Substitutions in a minibinder against a Bacillales minor capsid protein

The binder covers a largely nonpolar surface on its target, a minor capsid protein from Bacillales. This surface takes in the proline-containing N-terminal segment and the short helix after it, the side chains of several strands, and a loop bearing aromatic residues. An arginine and a lysine add positive charge.

Target sequence: MVRPIPKQLLIHSVQYREYEQNERWGERWLDIVPVINVLVKPSTSLTVTATGEQVNSQSILFLDAKYSKPFVEMKEKSEVIFNGRTMKVNKVSPFYTFDGDLPHHYEVELI

Starting binder, 82 residues: DEDEDDDAEIDEEDIDAYLKIYMYYMKAYYKLGKIKRRMRRTGGGTTEDEREVEILERLIRALERKLDRLLRRMKRRRRRRA

The predicted pose of the binder on its target:
């Protein structure tokens, strides 16, 4: 069985506002959900936003299926608030074990 | 407020080293599962399949030991600074 990301590394908490596109209202961001036992790792990678704009990635956020609470599949354009900084979810990369139907962990690119 | 999140105790270089080995460990496990599925679909393993599984299982155990060593190192460095 593949080991989870050690809880020892999952030392951060973030606040998450899920992006929603609704036919009636257009765009909105849902209420804050605290997500605990995550890792926010600084990044300087160049990336491209959904609108084609080139920006530097600010961080990669790690969520682990065993330890992160809630274990949420974050959505692009959602907001992640960490240490008073608001970042936007640009890319969500799920990682599966071979025999698992659910992701083992996520790597979330924040801009 | 002052006592809760002392992230300065965990070195970013230690996290990077761990995650690098961890990703290799994930890949080895994925490959192992792929070979085992192939063996089941073809009615069991050939000698070559069995050898490849043995090699991967040994590699995975070695990577697990390295991950354990890295975690122990992080704990020791944290205690020295505390």
């Amino acid at each position: 069985m593949v080991r989870p990301i050690p809880k020892q590394l999952l030392i951060h908490s973030v606040q998450y506002r899920e992006y929603e596109q609704n036919e009636r209202w257009g765009e909105r961001w849902l209420d804050i959900v605290p997500v605990i036992n995550v890792l926010v790792k600084p990044s300087t990678s160049l990336t491209v936003t959904a609108t084609g704009e080139q920006v530097n990635s600010q961080s990669i956020l790690f969520l682990d299926a065993k330890y992160s609470k809630p274990f949420v599949e974050m959505k692009e354009k959602s907001e992640v608030i960490f240490n008073g900084r608001t970042m936007k979810v640009n890319k969500v990369s799920p990682f599966y074990t071979f025999d698992g139907d659910l992701p083992h962990h996520y790597e979330v690119e924040l801009i | 407020d002052e006592d809760e999140d002392d992230d300065a105790e965990i070195d970013e270089e230690d996290i990077d080293a761990y995650l690098k080995i961890y990703m290799y460990y994930m890949k080895a496990y994925y490959k192992l599962g792929k070979i085992k599925r192939r063996m089941r679909r073809t009615g069991g393993g050939t000698t070559e399949d069995e050898r490849e599984v043995e090699i991967l299982e040994r590699l995975i155990r070695a990577l697990e030991r390295k991950l354990d060593r890295l975690l122990r190192r992080m704990k020791r460095r944290r205690r020295r600074r505390a």

All structures and binding outcomes here are computed predictions, not measurements.

In the starting design, the binder's first helix makes most of the contacts, while its second helix meets target Arg3, Pro6, Gln8 and Leu9. Each mutant carries one substitution and is made from and compared with the current lead, which at first is the starting design.

Y22V replaces a tyrosine in the binder's first helix with a small, branched side chain. Binder Tyr22 rests against target Pro4 and Ile5, and hydrogen bonds to target His104 and the backbone of Arg3 and Ile5. The predicted outcome is a loss of affinity. Valine only grazes target His105, and contacts shift elsewhere along the helix. It is probably too short to fill the space the ring occupied, and the substitution is dropped.

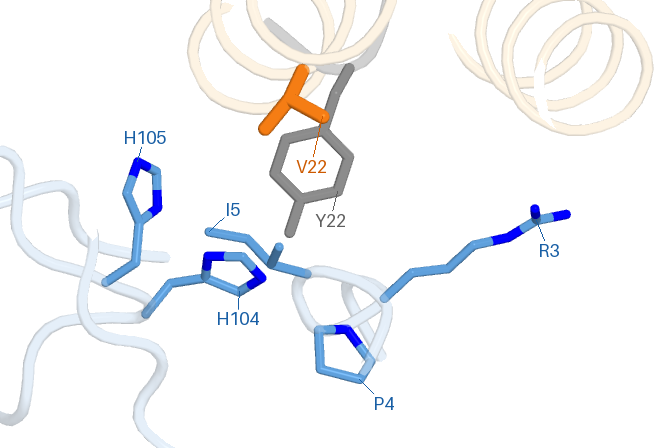
Y22V beside target Arg3, Pro4, Ile5, His104 and His105, with the old side chain in gray, the new one in orange and target residues in blue. Each close-up shows one of several predicted models, with close polar atoms joined by dashes; the text goes by what most predictions agree on, which may be fewer bonds.

G33I adds a side chain farther along the first helix, where binder Gly33 just brushes target Phe98. For this mutant, the computed affinity declines. Isoleucine does settle against target Thr97 and Phe98, so the contacts do not explain the decline. One possibility is that this target loop sits best with the room that glycine leaves.

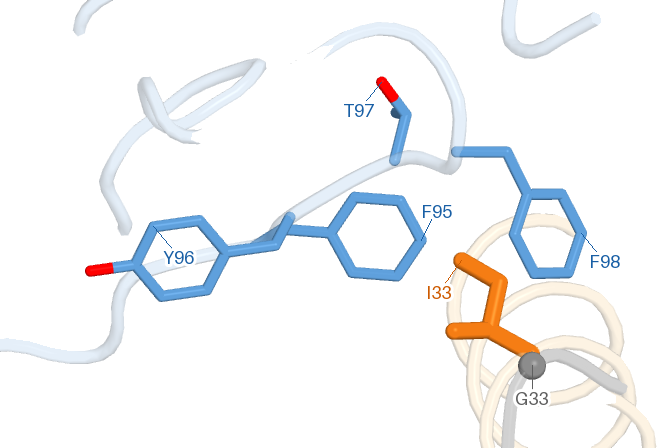
G33I near target Phe95, Tyr96, Thr97 and Phe98, with the old binder laid onto the new pose.

Y30L exchanges an aromatic side chain for an aliphatic one at binder Tyr30, which lies in the first helix against target Thr97 and Phe98. The mutant is modelled as a weaker binder than the current lead. Leucine keeps the threonine contact but no longer reaches target Phe98, suggesting that the loop is better matched by a broad ring.

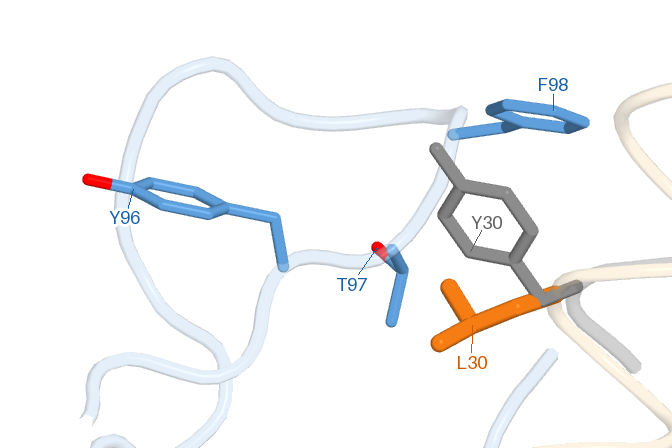
Y30L with target Tyr96, Thr97 and Phe98.

D5I puts a hydrophobic residue in the binder's acidic N-terminal loop, where Asp5 has no lasting contact with the target. Carrying D5I, the binder is unchanged in predicted binding. Isoleucine finds no steady partner either, and the starting design remains the current lead.

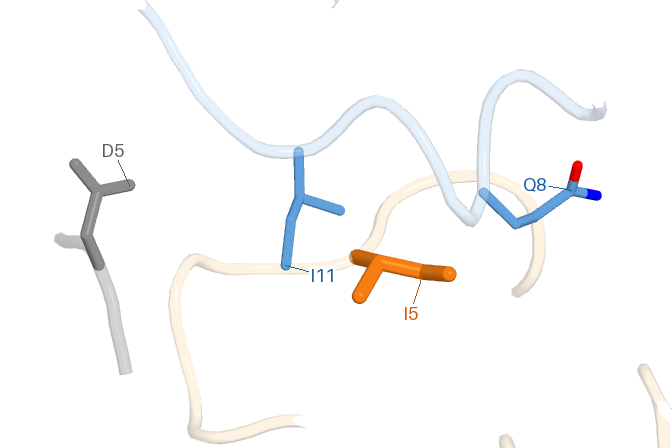
D5I with target Gln8 and Ile11, the old binder superimposed on the new pose.

K34F places a ring at binder Lys34, a first-helix residue that leans on target Phe98. The prediction is essentially no change in affinity. Phenylalanine touches the same target residue, and perhaps offers little beyond what the hydrocarbon part of lysine already supplies. Lysine stays.

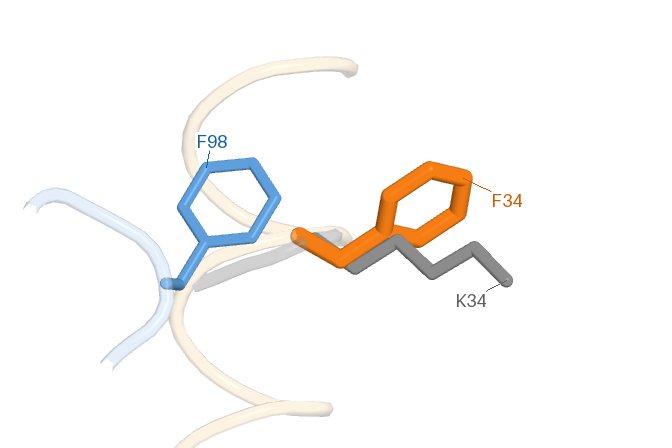
K34F next to target Phe98.

Y22F removes the hydroxyl from binder Tyr22, the residue that contacts target Pro4 and Ile5 and hydrogen bonds to target His104 and the backbone of Arg3 and Ile5. For this mutant, the predicted affinity improves. The hydrogen bonds are gone, but the ring nestles among target Arg3, Pro4, Ile5 and His104. Taken with Y22V, this suggests that the ring is what matters, and that the hydrogen bonds may not repay the cost of stripping water from the hydroxyl. The Y22F mutant becomes the current lead.

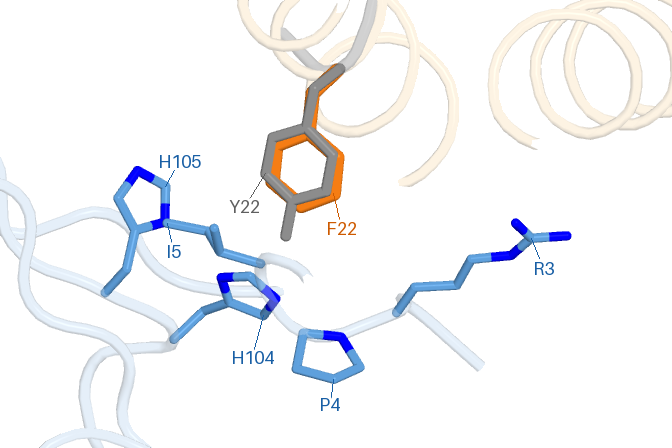
Y22F among target Arg3, Pro4, Ile5, His104 and His105.

Y18Q introduces a flexible polar side chain at binder Tyr18, which covers target Pro6 and Leu9 from the first helix. Built from the new lead, the mutant is expected to be the weaker binder. Glutamine retains target Leu9 but loses Pro6. Aromatic rings stack well on proline, and that loss apparently outweighs the contacts gained elsewhere, between binder Phe22 and target Pro6 and in a salt bridge from binder Glu64 to target Arg3.

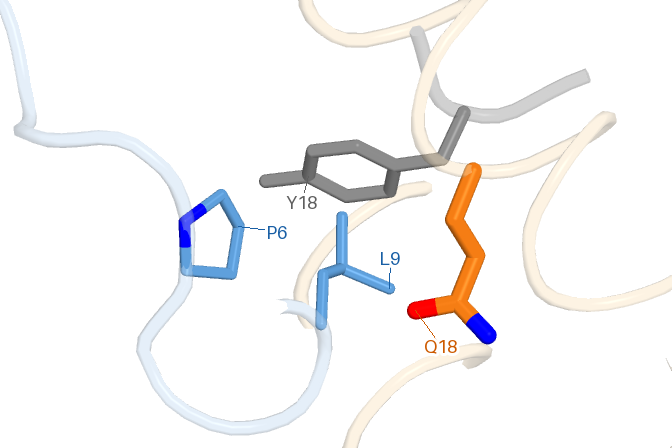
Y18Q with target Pro6 and Leu9.

Y30E brings a negative charge to binder position 30, where tyrosine touches target Tyr96, Thr97 and Phe98 in the current lead. With Y30E, the binder is impaired in modelled binding. Glutamate makes only glancing contact with target Phe98. As with leucine, the likely cause is loss of the ring's broad contact with the loop, and a carboxylate is also a poor partner for nonpolar surface.

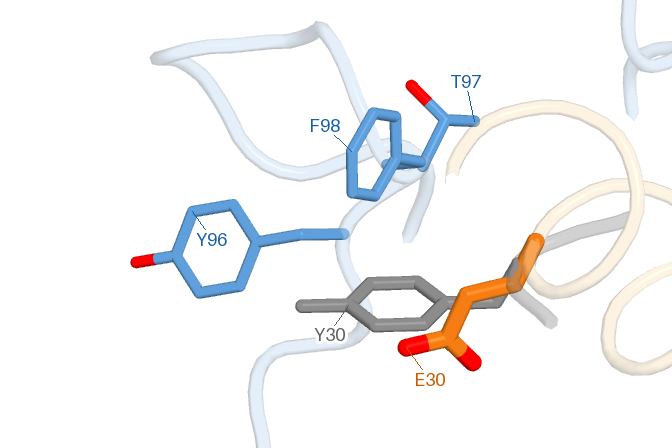
Y30E beside target Tyr96, Thr97 and Phe98.

E12D shortens binder Glu12, which sits at the start of the first helix and touches target Pro42. The predicted outcome is no appreciable change in affinity. Aspartate keeps the charge but has no persistent target contact, so the contact with the proline seems to contribute little. The current lead stands.

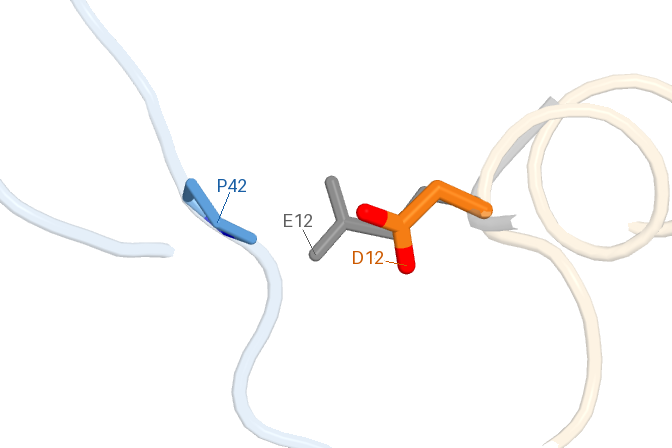
E12D near target Pro42.

I15F enlarges binder Ile15, a first-helix residue resting on target Leu39. The computed affinity of this mutant declines. Phenylalanine reaches target Leu9 as well as Leu39, and binder Ile10 picks up target Ile11, so the contacts give no clear reason for the result. The ring may fit this space less comfortably than isoleucine, which is retained.

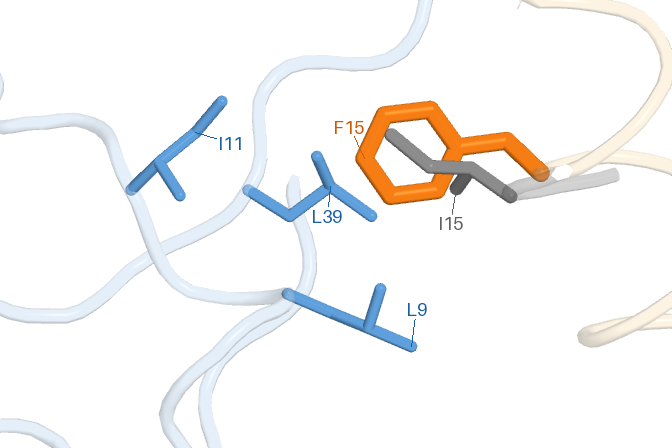
I15F with target Leu9, Ile11 and Leu39.

I10F alters the loop just before the binder's first helix. Binder Ile10 touches target Ile11 in the starting design but has no stable contact in the current lead. The mutant is predicted to be the stronger binder. Phenylalanine lies against Gln8 and Leu9 of the target's short helix, while binder Ile15 moves from target Leu39 to Lys41 and binder Met74 loses target Leu9. The longer side chain probably lets the loop reach surface that isoleucine could not hold. I10F joins Y22F in the current lead.

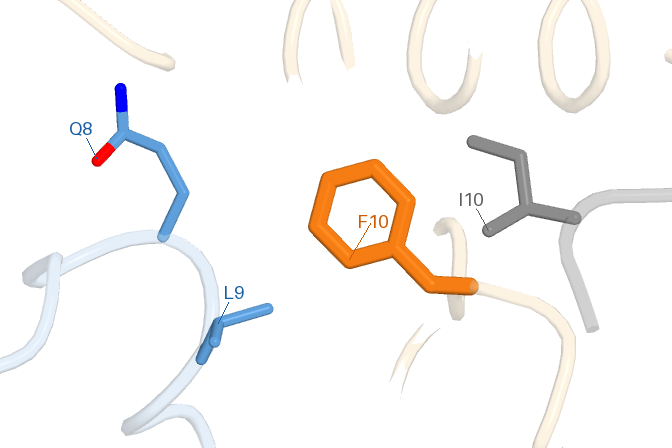
I10F beside target Gln8 and Leu9.

L19F puts a ring at binder Leu19, which meets target Lys41 and Phe62 from the first helix. Carrying L19F, the binder is improved in predicted binding. Phenylalanine keeps target Phe62 and trades Lys41 for Ile5, plausibly filling a nonpolar space between the strands and the N-terminal segment. Nearby adjustments may also help: binder Glu9 hydrogen bonds to target His12, binder Phe10 exchanges target Gln8 for Ile11, and binder Glu12 meets target Lys41. The current lead now carries I10F, L19F and Y22F.

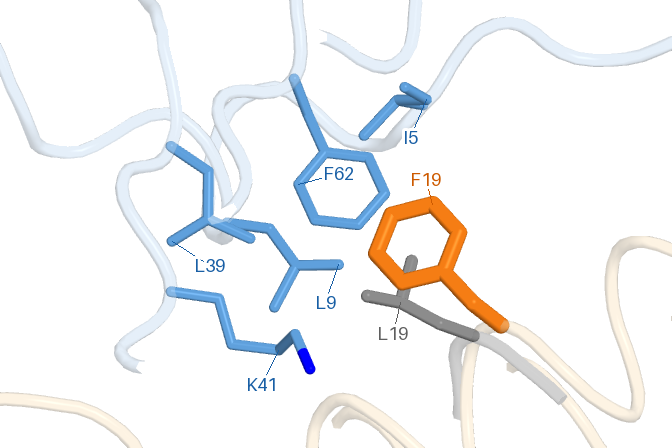
L19F among target Ile5, Leu9, Leu39, Lys41 and Phe62.

Y30W widens the ring at binder Tyr30, which here contacts target Thr97 and Phe98. The predicted outcome is about the same affinity. Tryptophan holds both and adds target Tyr96, while binder Phe22 loses target Ile5 and a salt bridge between binder Glu12 and target Lys41 disappears. Alongside the leucine and glutamate mutants, this suggests that the position needs an aromatic face but gains little overall from a larger one. Tyrosine stays.

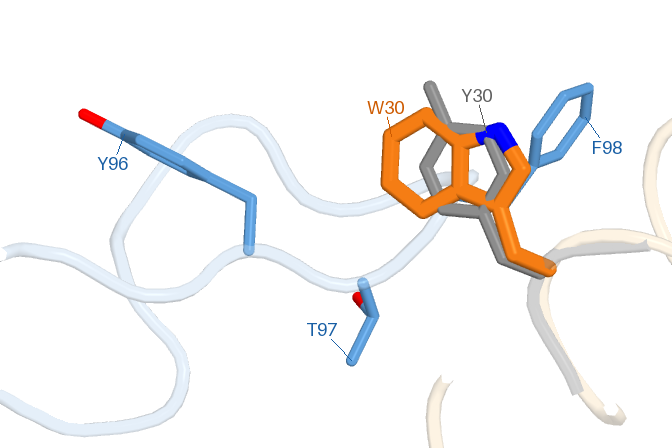
Y30W with target Tyr96, Thr97 and Phe98.

E12P removes the charge of binder Glu12, which now touches target Pro42 and forms the salt bridge with target Lys41. For this mutant, the modelled affinity holds steady. Proline contacts only target Pro42. The salt bridge appears dispensable, and proline is generally tolerated at the start of a helix, where its missing backbone NH costs little. The substitution is not carried forward.

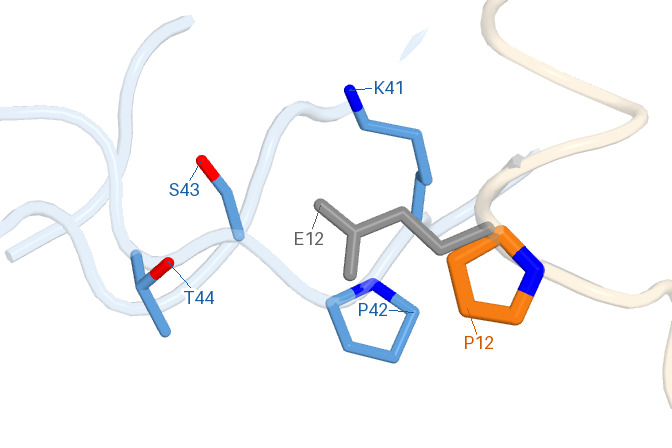
E12P near target Lys41, Pro42, Ser43 and Thr44.

R37A trims binder Arg37, a first-helix residue in contact with target Phe98. The mutant is computed to be neither stronger nor weaker than the current lead, which is kept. Alanine still touches target Phe98, implying that the long, charged part of arginine is not needed there. The salt bridge from binder Glu12 again drops out without evident cost.

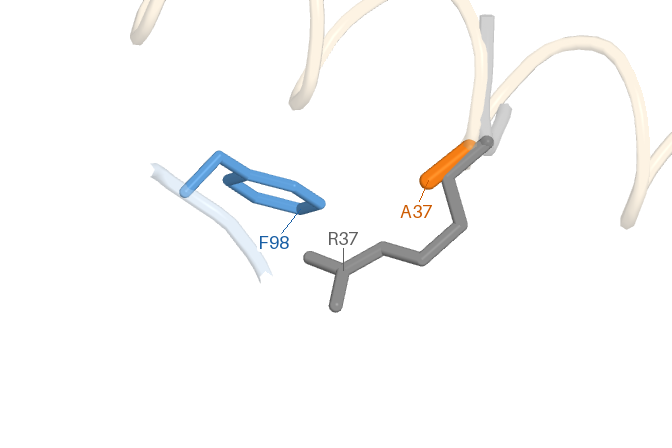
R37A next to target Phe98.

D5R reverses the charge of binder Asp5, still without a steady target partner in the N-terminal loop. With D5R, the binder is unchanged in expected binding. Arginine also fails to engage the target, and the salt bridge from binder Glu12 lapses here too. Acidic, hydrophobic and basic residues fare alike at this position, probably because it lies outside the interface. Aspartate is retained.

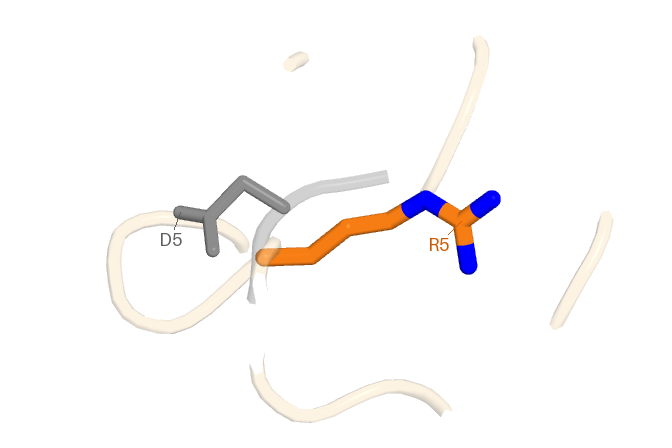
D5R, with no target residue close enough to be drawn.

A62R adds a long, basic side chain to the second helix, where binder Ala62 makes no sustained contact with the target. The predicted outcome is no real change in affinity. Arginine makes none either, which likely explains the indifference, and the current lead stays as it is.

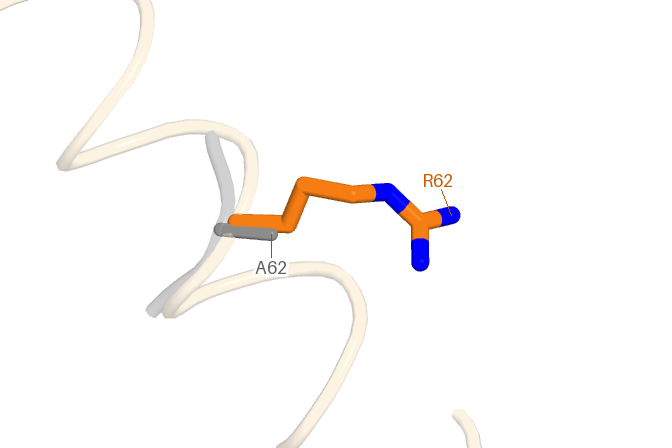
A62R, with no target residue near enough to appear.

The best design overall carries I10F, L19F and Y22F. It is predicted to bind far better than the starting design, and its interface is modelled with confidence.

Final binder sequence: DEDEDDDAEFDEEDIDAYFKIFMYYMKAYYKLGKIKRRMRRTGGGTTEDEREVEILERLIRALERKLDRLLRRMKRRRRRRA

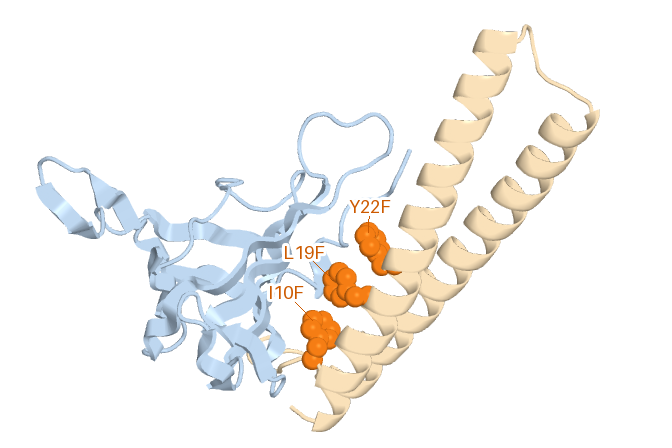
The whole final complex, with the target in pale blue, the binder in pale orange and the side chains introduced by I10F, L19F and Y22F as orange spheres.

Against this target, the predictions favor a helix that lays aromatic rings along the nonpolar surface. They prefer phenylalanine at binder position 22, against target Pro4, Ile5 and His104, and at position 19, between target Ile5 and Phe62. Phenylalanine at position 10 of the preceding loop extends the coverage to target Leu9 and Ile11. They also favor keeping binder Tyr18 over target Pro6 and Leu9, and tyrosine or tryptophan at binder position 30 against target Thr97 and Phe98.

Around these rings, binder Tyr25 and Tyr29 hydrogen bond to the target's N-terminal backbone, and binder Met23 and Met26 cover target Phe95, His104 and His105. Binder Asp16 pairs with target Lys41, and binder Glu64 and Asp68 with target Arg3. None of these binder positions is varied here, so their individual worth is unknown. Binder positions 5, 12, 34, 37 and 62 accept the substitutions tried with little predicted effect.

The predictions disfavor replacing the rings at binder positions 18, 22 and 30 with smaller aliphatic or polar side chains. They also disfavor the added bulk of phenylalanine in place of binder Ile15 and of isoleucine in place of binder Gly33, even though both make new contacts. A larger hydrophobic side chain appears to help only where the target offers both nonpolar surface and room for it.